Researcher: The target is the MsrB domain of peptide methionine sulfoxide reductase MsrB/MsrA from Treponema pallidum.

Target sequence: MLANLQHLSDIQYRVTQQSATETPFKNEFWNSYQPGFYLDVVSGELLFLSEDKFDSGCGWPSFSAPAYARAVIEKEDRTHNMLRTEVRSRNANSHLGHVFKDGPPERGGLRYCINSAALRFVAR

Starting nanobody, numbered sequentially: QVQLVESGGGLVQPGGSLRLSCAASGFTFSNYSMYWVRQPPGKGLEWVSGISNDGGTTIYADSVEGRFTIIRDNDKKMVYLQMTSLKTEDTAVYYCAKGRGKRSGKGDDYEGQGTQVTVSS

Co-folded model of the target and the binder:
């Protein structure tokens, strides 16, 4: 029997399960703005909307908000001698990335900096 | 005032079917994506399905893909969840939720009172 590991690629597994971070500017969605839905690659749960995506210049896809308030879980992260807020998915508890308070003020001031490998895209 | 009223839940045997309904009022329904979430006994909420504002795109959590169908009727301001091949794991209170519109920032979810679905022999 093939293990469910073939559902996730190596980078998808390392990001979602082991909290790895993708290479900036070398990931699927960092410069993508096609209308659609961003889902958790593990469970297919809804995480982000293309309408909330913006260009932050950070090299990963950035969103001003989750698709709905309870789509994500936020946890304190003290790794790398930094205090950051880790973002995880609600259903699958996948590591997604981090949220920062340096986002566009007109959109609420938040920047969800998310690894592309945690996401699957459905066009609208 | 935003209101969402869920109905159509009940007791059903495994393998059975149910159709949940959600009546929406108090907002411009056709401007918003709509979704279903559920709360299994003793567990947190989990997202189930979503539908775009015009009904052109539907999305499903992998656990329900192929068994559940989300439908909307913008004229009647209704959202439905057609559930088939029900499993005991589908036992939960089901809530209809309004997606975010075009406003910026972190949006609020709006959920109704919920409707109980119990899948049991």
């Amino acid at each position: 029997m093939l293990a469910n590991l073939q559902h996730l690629s190596d980078i998808q597994y390392r990001v979602t399960q082991q909290s790895a971070t993708e290479t900036p500017f070398k990931n699927e969605f960092w410069n993508s703005y096609q209308p659609g839905f961003y889902l958790d690659v593990v469970s297919g749960e809804l995480l982000f909307l293309s309408e909330d995506k913006f260009d932050s210049g950070c090299g990963w896809p950035s969103f001003s908000a989750p698709a709905y308030a309870r789509a994500v879980i936020e946890k304190e992260d003290r790794t790398h001698n930094m205090l950051r807020t880790e973002v995880r998915s609600r259903n699958a508890n996948s590591h997604l990335g981090h949220v920062f308070k340096d986002g566009p003020p007109e959109r609420g001031g938040l920047r969800y900096c998310i690894n592309s490998a945690a996401l699957r895209f459905v066009a609208r | 005032q935003v209101q969402l009223v869920e109905s159509g839940g009940g007791l059903v045997q495994p393998g059975g079917s149910l159709r949940l309904s959600c009546a929406a009022s108090g907002f411009t329904f056709s401007n918003y994506s709509m979704y279903w979430v559920r709360q299994p006994p003793g567990k947190g909420l989990e997202w189930v399905s979503g539908i775009s504002n015009d009904g052109g795109t539907t999305i499903y959590a992998d656990s329900v893909e192929g068994r559940f169908t989300i439908i909307r009727d913008n004229d009647k301001k209704m959202v439905y969840l057609q559930m088939t091949s029900l499993k005991t794991e589908d036992t939960a209170v089901y809530y209809c939720a309004k997606g975010r519109g075009k406003r910026s920032g972190k949006g609020d979810d709006y959920e109704g009172q919920g409707t109980q679905v119990t899948v049991s022999s």

Modeller: All structures and binding effects here are computed predictions, not measurements.

Researcher: The binder's T57 rests against target F37 and R124. What does T57S do?

Modeller: Predicted affinity is far lower, so the starting design remains the incumbent, the best so far. Serine removes only a methyl group, but no reliable pose emerges to explain the loss.

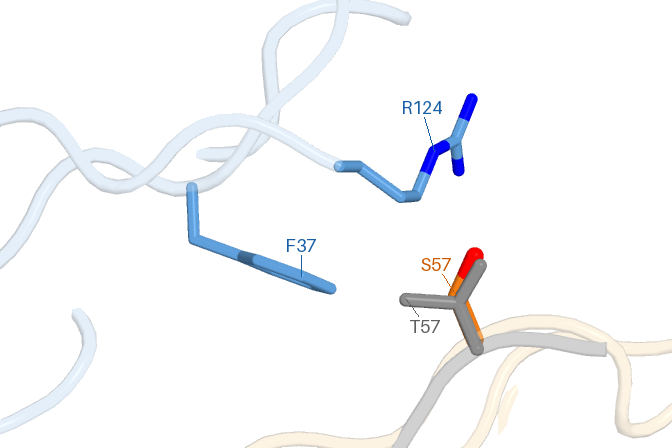
T57S beside target F37 and R124, with the old side chain gray, the new one orange and target residues blue. Each close-up shows one of several predicted models, with close polar atoms joined by dashes; the description keeps to bonds found in a majority of the models.

Researcher: Binder K106 forms a salt bridge with target E74 and touches L110. What about K106H?

Modeller: Computed binding is about level, and the incumbent stays. Histidine lies against target A65, P66 and Y112, hydrogen-bonding to the tyrosine. That may offset losing the salt bridge and some packing by binder S52 and I59.

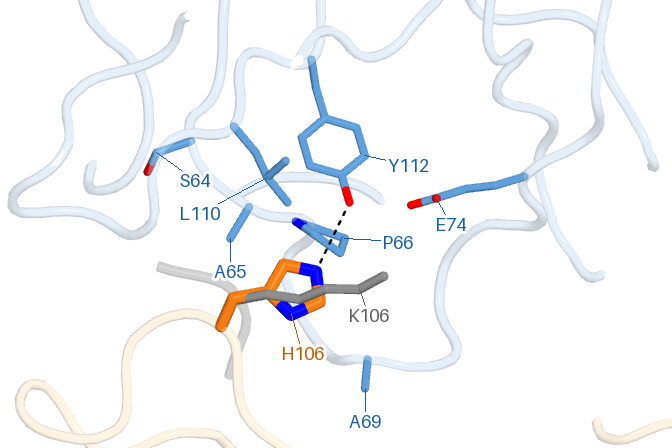
K106H among target A65, P66, E74, L110 and Y112.

Researcher: Binder S52 touches target F37 and R124, while binder R100 pairs with target D52 and hydrogen-bonds to the P66 backbone. How does S52E+R100H fare?

Modeller: The predicted effect is strongly negative, and both changes are dropped. Without a dependable pose or separate designs, neither can be singled out.

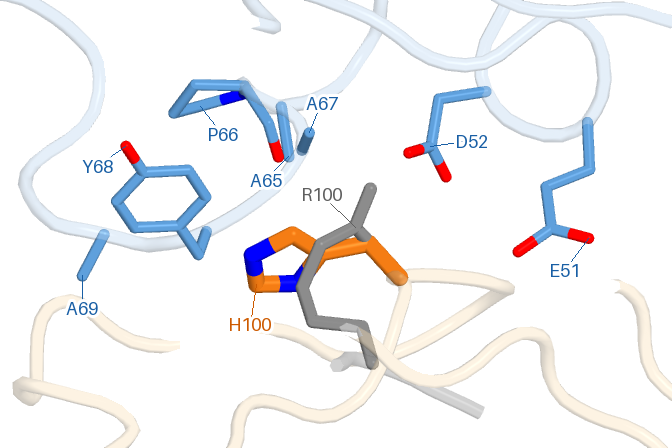
R100H near target D52, P66 and A67.

Researcher: And G107L, where the binder's glycine only grazes target A69?

Modeller: It is predicted to impair binding severely, so glycine stays. The pose is uncertain; perhaps the loop lacks room for leucine or needs glycine's backbone freedom.

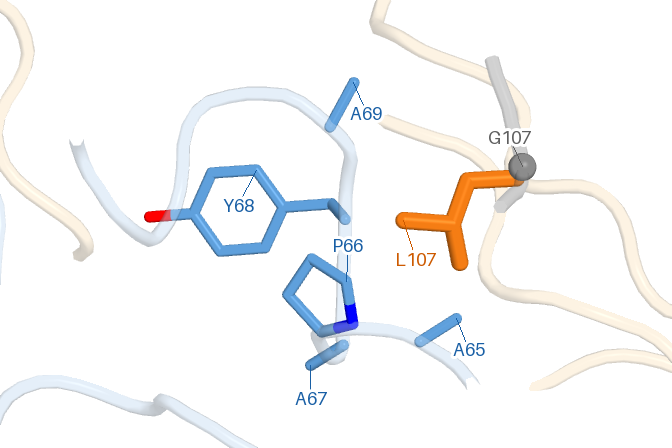
G107L beside target residues A65 through A69.

Researcher: What about K102Y+K106R? Binder K102 has no stable contact, and K106 meets target E74 and L110.

Modeller: Computed binding goes up, making this the incumbent. Y102 finds no consistent partner and R106 only brushes target E74, so the contacts neither explain the gain nor assign it to one change.

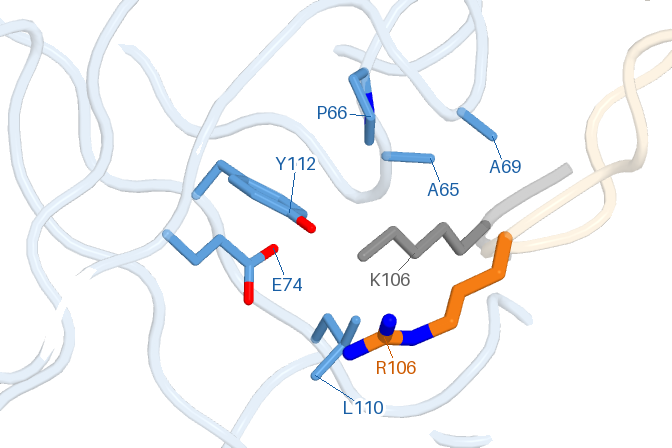
K106R near target E74, L110 and Y112.

Researcher: Binder R100 has its salt bridge to target D52, hydrogen-bonds to the P66 and A67 backbone, and leans on A67. What happens with R100L?

Modeller: Predicted affinity is higher, and leucine is carried forward. The pose shifts: L100 nestles against target A65, P66, Y68 and A69, with a hydrogen bond between its backbone and that of A67. Binder Y35, V37 and L45 gain contacts with target A67, Y68 and R90 respectively, though some packing elsewhere is lost. This largely nonpolar target loop probably rewards a hydrophobic fit more than arginine's polar bonds.

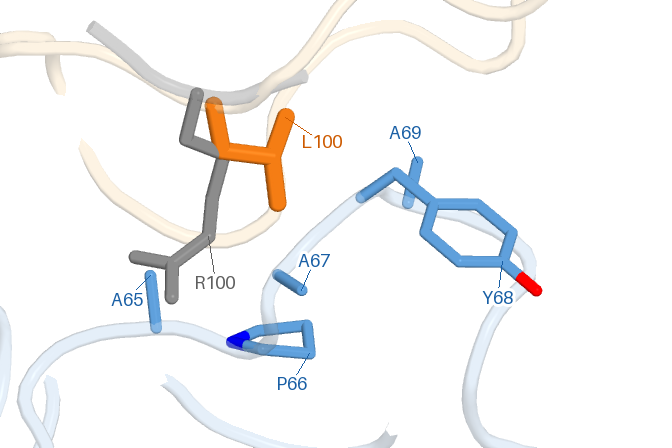
R100L with target A65, P66, A67, Y68 and A69.

Researcher: Neither S52 nor N53 of the binder now holds a steady contact. What does S52T+N53S give?

Modeller: A slightly positive predicted effect, and both changes join the incumbent. T52 reaches target R124, S53 stays unengaged, and binder I59 regains target L39. Threonine's extra methyl may help, but the pair does not isolate it.

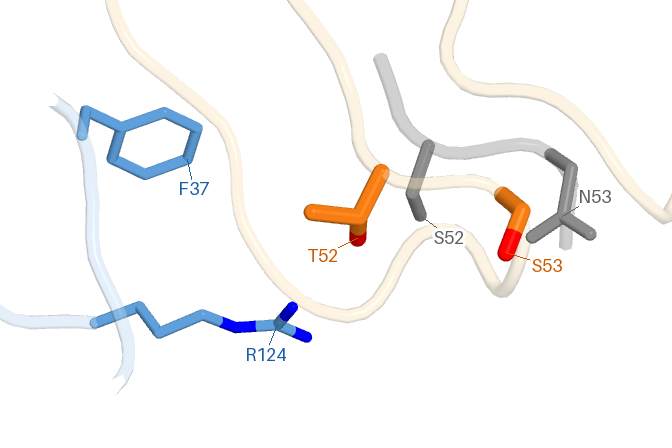
S52T+N53S near target F37 and R124.

Researcher: Binder D109 lies against target R70 and forms a salt bridge with it. How about D109T?

Modeller: It is predicted to improve binding slightly and is kept. T109 has no persistent contact in this model, so the contacts leave the gain unexplained, although the salt bridge appears dispensable.

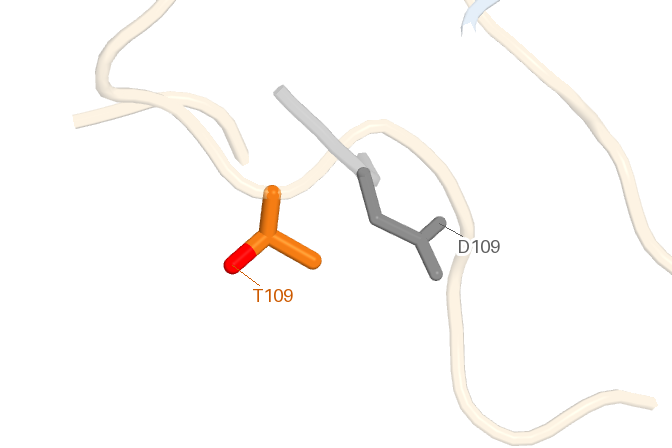
D109T, with no target residue close enough to be drawn.

Researcher: In the incumbent, R106 rests on target L110. What follows from R106M?

Modeller: Computed binding goes down sharply, so arginine stays. Methionine settles against target A69, V72 and E74. Some contacts appear elsewhere, but binder L100 loses its backbone bond to target A67, and binder L45 and I59 lose some packing. A hydrophobic side chain here may draw the loop out of a favorable position.

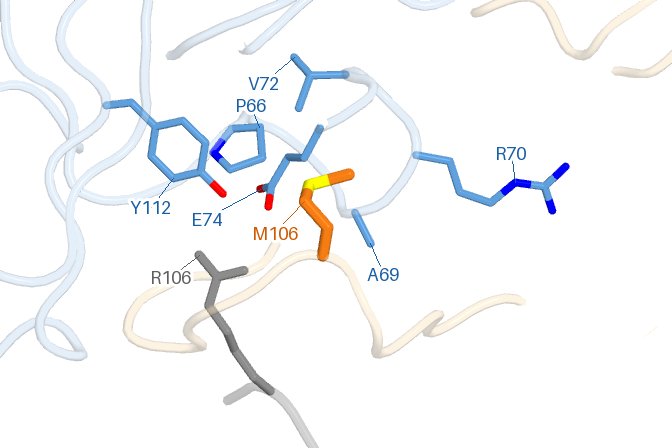
R106M among target A69, V72 and E74.

Researcher: Binder G101 makes only glancing contact with target D52 and A65. What does G101H do?

Modeller: Predicted affinity is essentially unchanged, and glycine is retained. Histidine hydrogen-bonds to target D52 and makes a backbone hydrogen bond with S64, but neighboring binder L100 loses target A65 and P66. The gains and losses plausibly cancel.

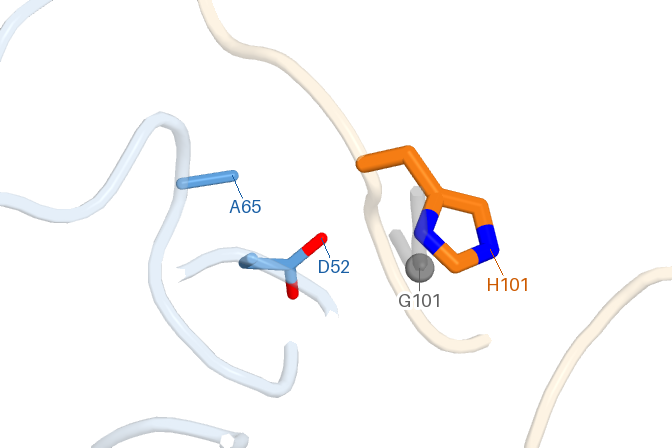
G101H beside target D52 and A65.

Researcher: And R103T+R106K? Binder R103 has no regular partner, while R106 touches target L110.

Modeller: The predicted effect is roughly neutral, so neither is adopted. Neither new residue engages the target steadily. Binder S104 gains contacts with target E106, perhaps helping to compensate as binder L100 and Y102 lose target A65 and R107 respectively.

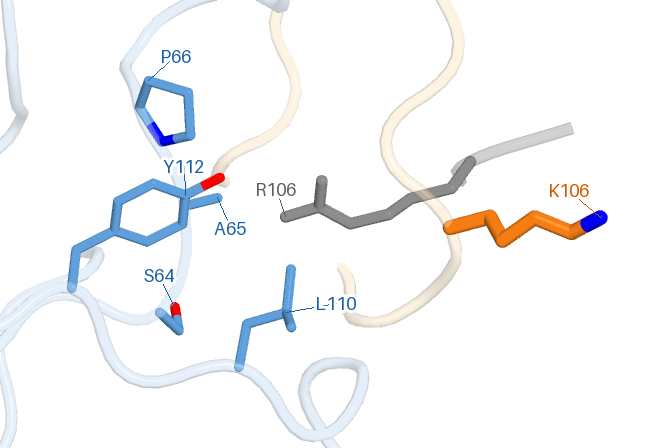
R106K near target A65, L110 and Y112.

Researcher: Binder T52 now just skims target F37 and R124. What about T52D?

Modeller: Computed binding hardly moves, and threonine stays. Aspartate forms a salt bridge with target R124, and polar bonds appear elsewhere, while binder I59 loses target L39. That loss and the cost of stripping water from a charge may absorb the benefit.

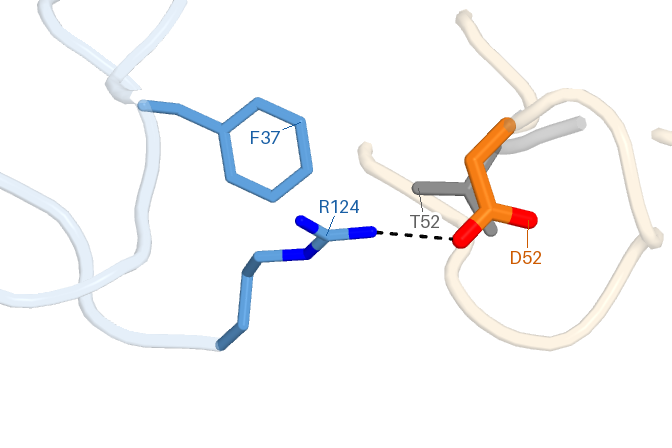
T52D beside target F37 and R124.

Researcher: What does R106K do alone, replacing the arginine that touches target L110?

Modeller: Predicted affinity is about the same, and the incumbent stands. Lysine makes no lasting contact, so touching L110 seems to matter little. This hints that K102Y supplied the earlier paired gain, though the binder has changed since then.

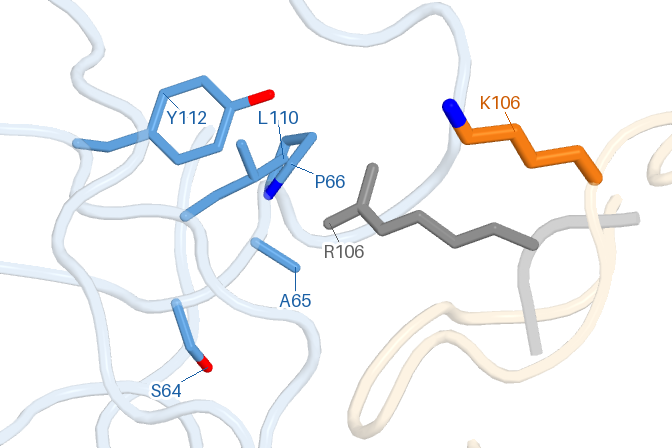
R106K with target S64, A65, P66, L110 and Y112.

Researcher: Binder T52 lightly touches target F37 and R124, while binder L100 covers target A65, P66, Y68 and A69 and bonds to the A67 backbone. How does T52L+L100G fare?

Modeller: The pair is predicted to impair binding and is discarded. L52 contacts target F37, L49 and R124, but G100 scarcely reaches A67. The pose shifts, and binder I59 loses target L39 and V122. Removing the leucine at 100 is a likely cause, although T52L could contribute.

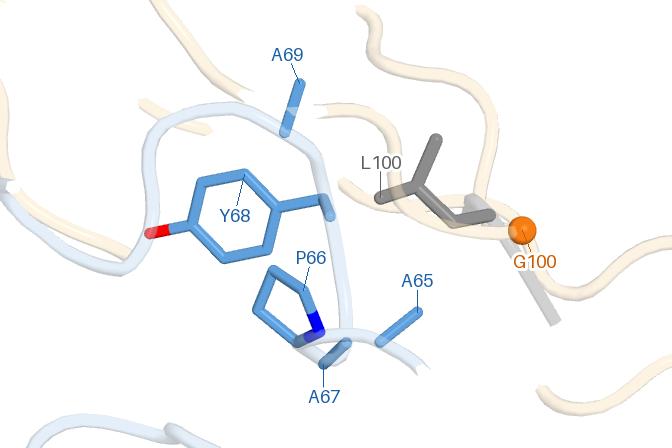
L100G beside target residues A65 through A69.

Researcher: Binder T57 still sits against target F37 and R124. What does T57S do in this incumbent?

Modeller: Computed binding goes up slightly, and serine is kept. S57 preserves both contacts, and binder T52 settles against target R124. The same change was strongly unfavorable in the starting design, so its effect seems to depend on context, possibly the threonine at 52 or the shifted pose.

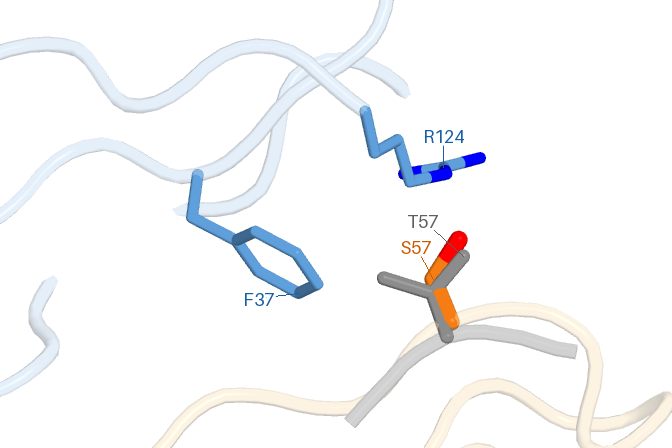
T57S with target F37 and R124.

Researcher: Which design is best overall?

Modeller: The one carrying S52T+N53S+T57S+R100L+K102Y+K106R+D109T. Its predicted affinity is far higher than the starting design's, and its interface is modelled with confidence.

Final sequence: QVQLVESGGGLVQPGGSLRLSCAASGFTFSNYSMYWVRQPPGKGLEWVSGITSDGGSTIYADSVEGRFTIIRDNDKKMVYLQMTSLKTEDTAVYYCAKGLGYRSGRGDTYEGQGTQVTVSS

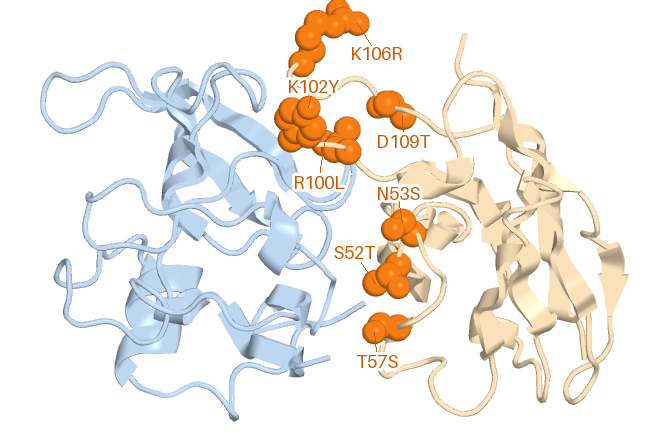
The whole final complex, with the target pale blue, the binder pale orange and side chains that differ from the start as orange spheres.

Researcher: What does this target want from a binder?

Modeller: The predictions favor hydrophobic coverage of the target loop from A65 to A69. Leucine at binder position 100 is the best-supported choice, combining packing with a backbone bond to target A67. Binder Y35, V37 and W47 surround target Y68 with aromatic and aliphatic groups, binder L45 meets target R70 and R90, and binder E111 pairs with R70, though none of these five is varied.

At target F37 and R124, the predictions favor small side chains, threonine at binder 52 together with serine at 57, while nonpolar I59 covers target F37, L39 and V122. Binder Y102 ends up against target E106 and R107. Position 106 of the binder appears to suit polar arginine, lysine or, in the starting design, histidine.

The predictions argue against methionine at 106, leucine at 107, and the pairs S52E+R100H and T52L+L100G. They also discourage adding salt bridges or hydrogen bonds at the expense of existing packing, a trade that brings no computed gain at binder positions 52 or 101.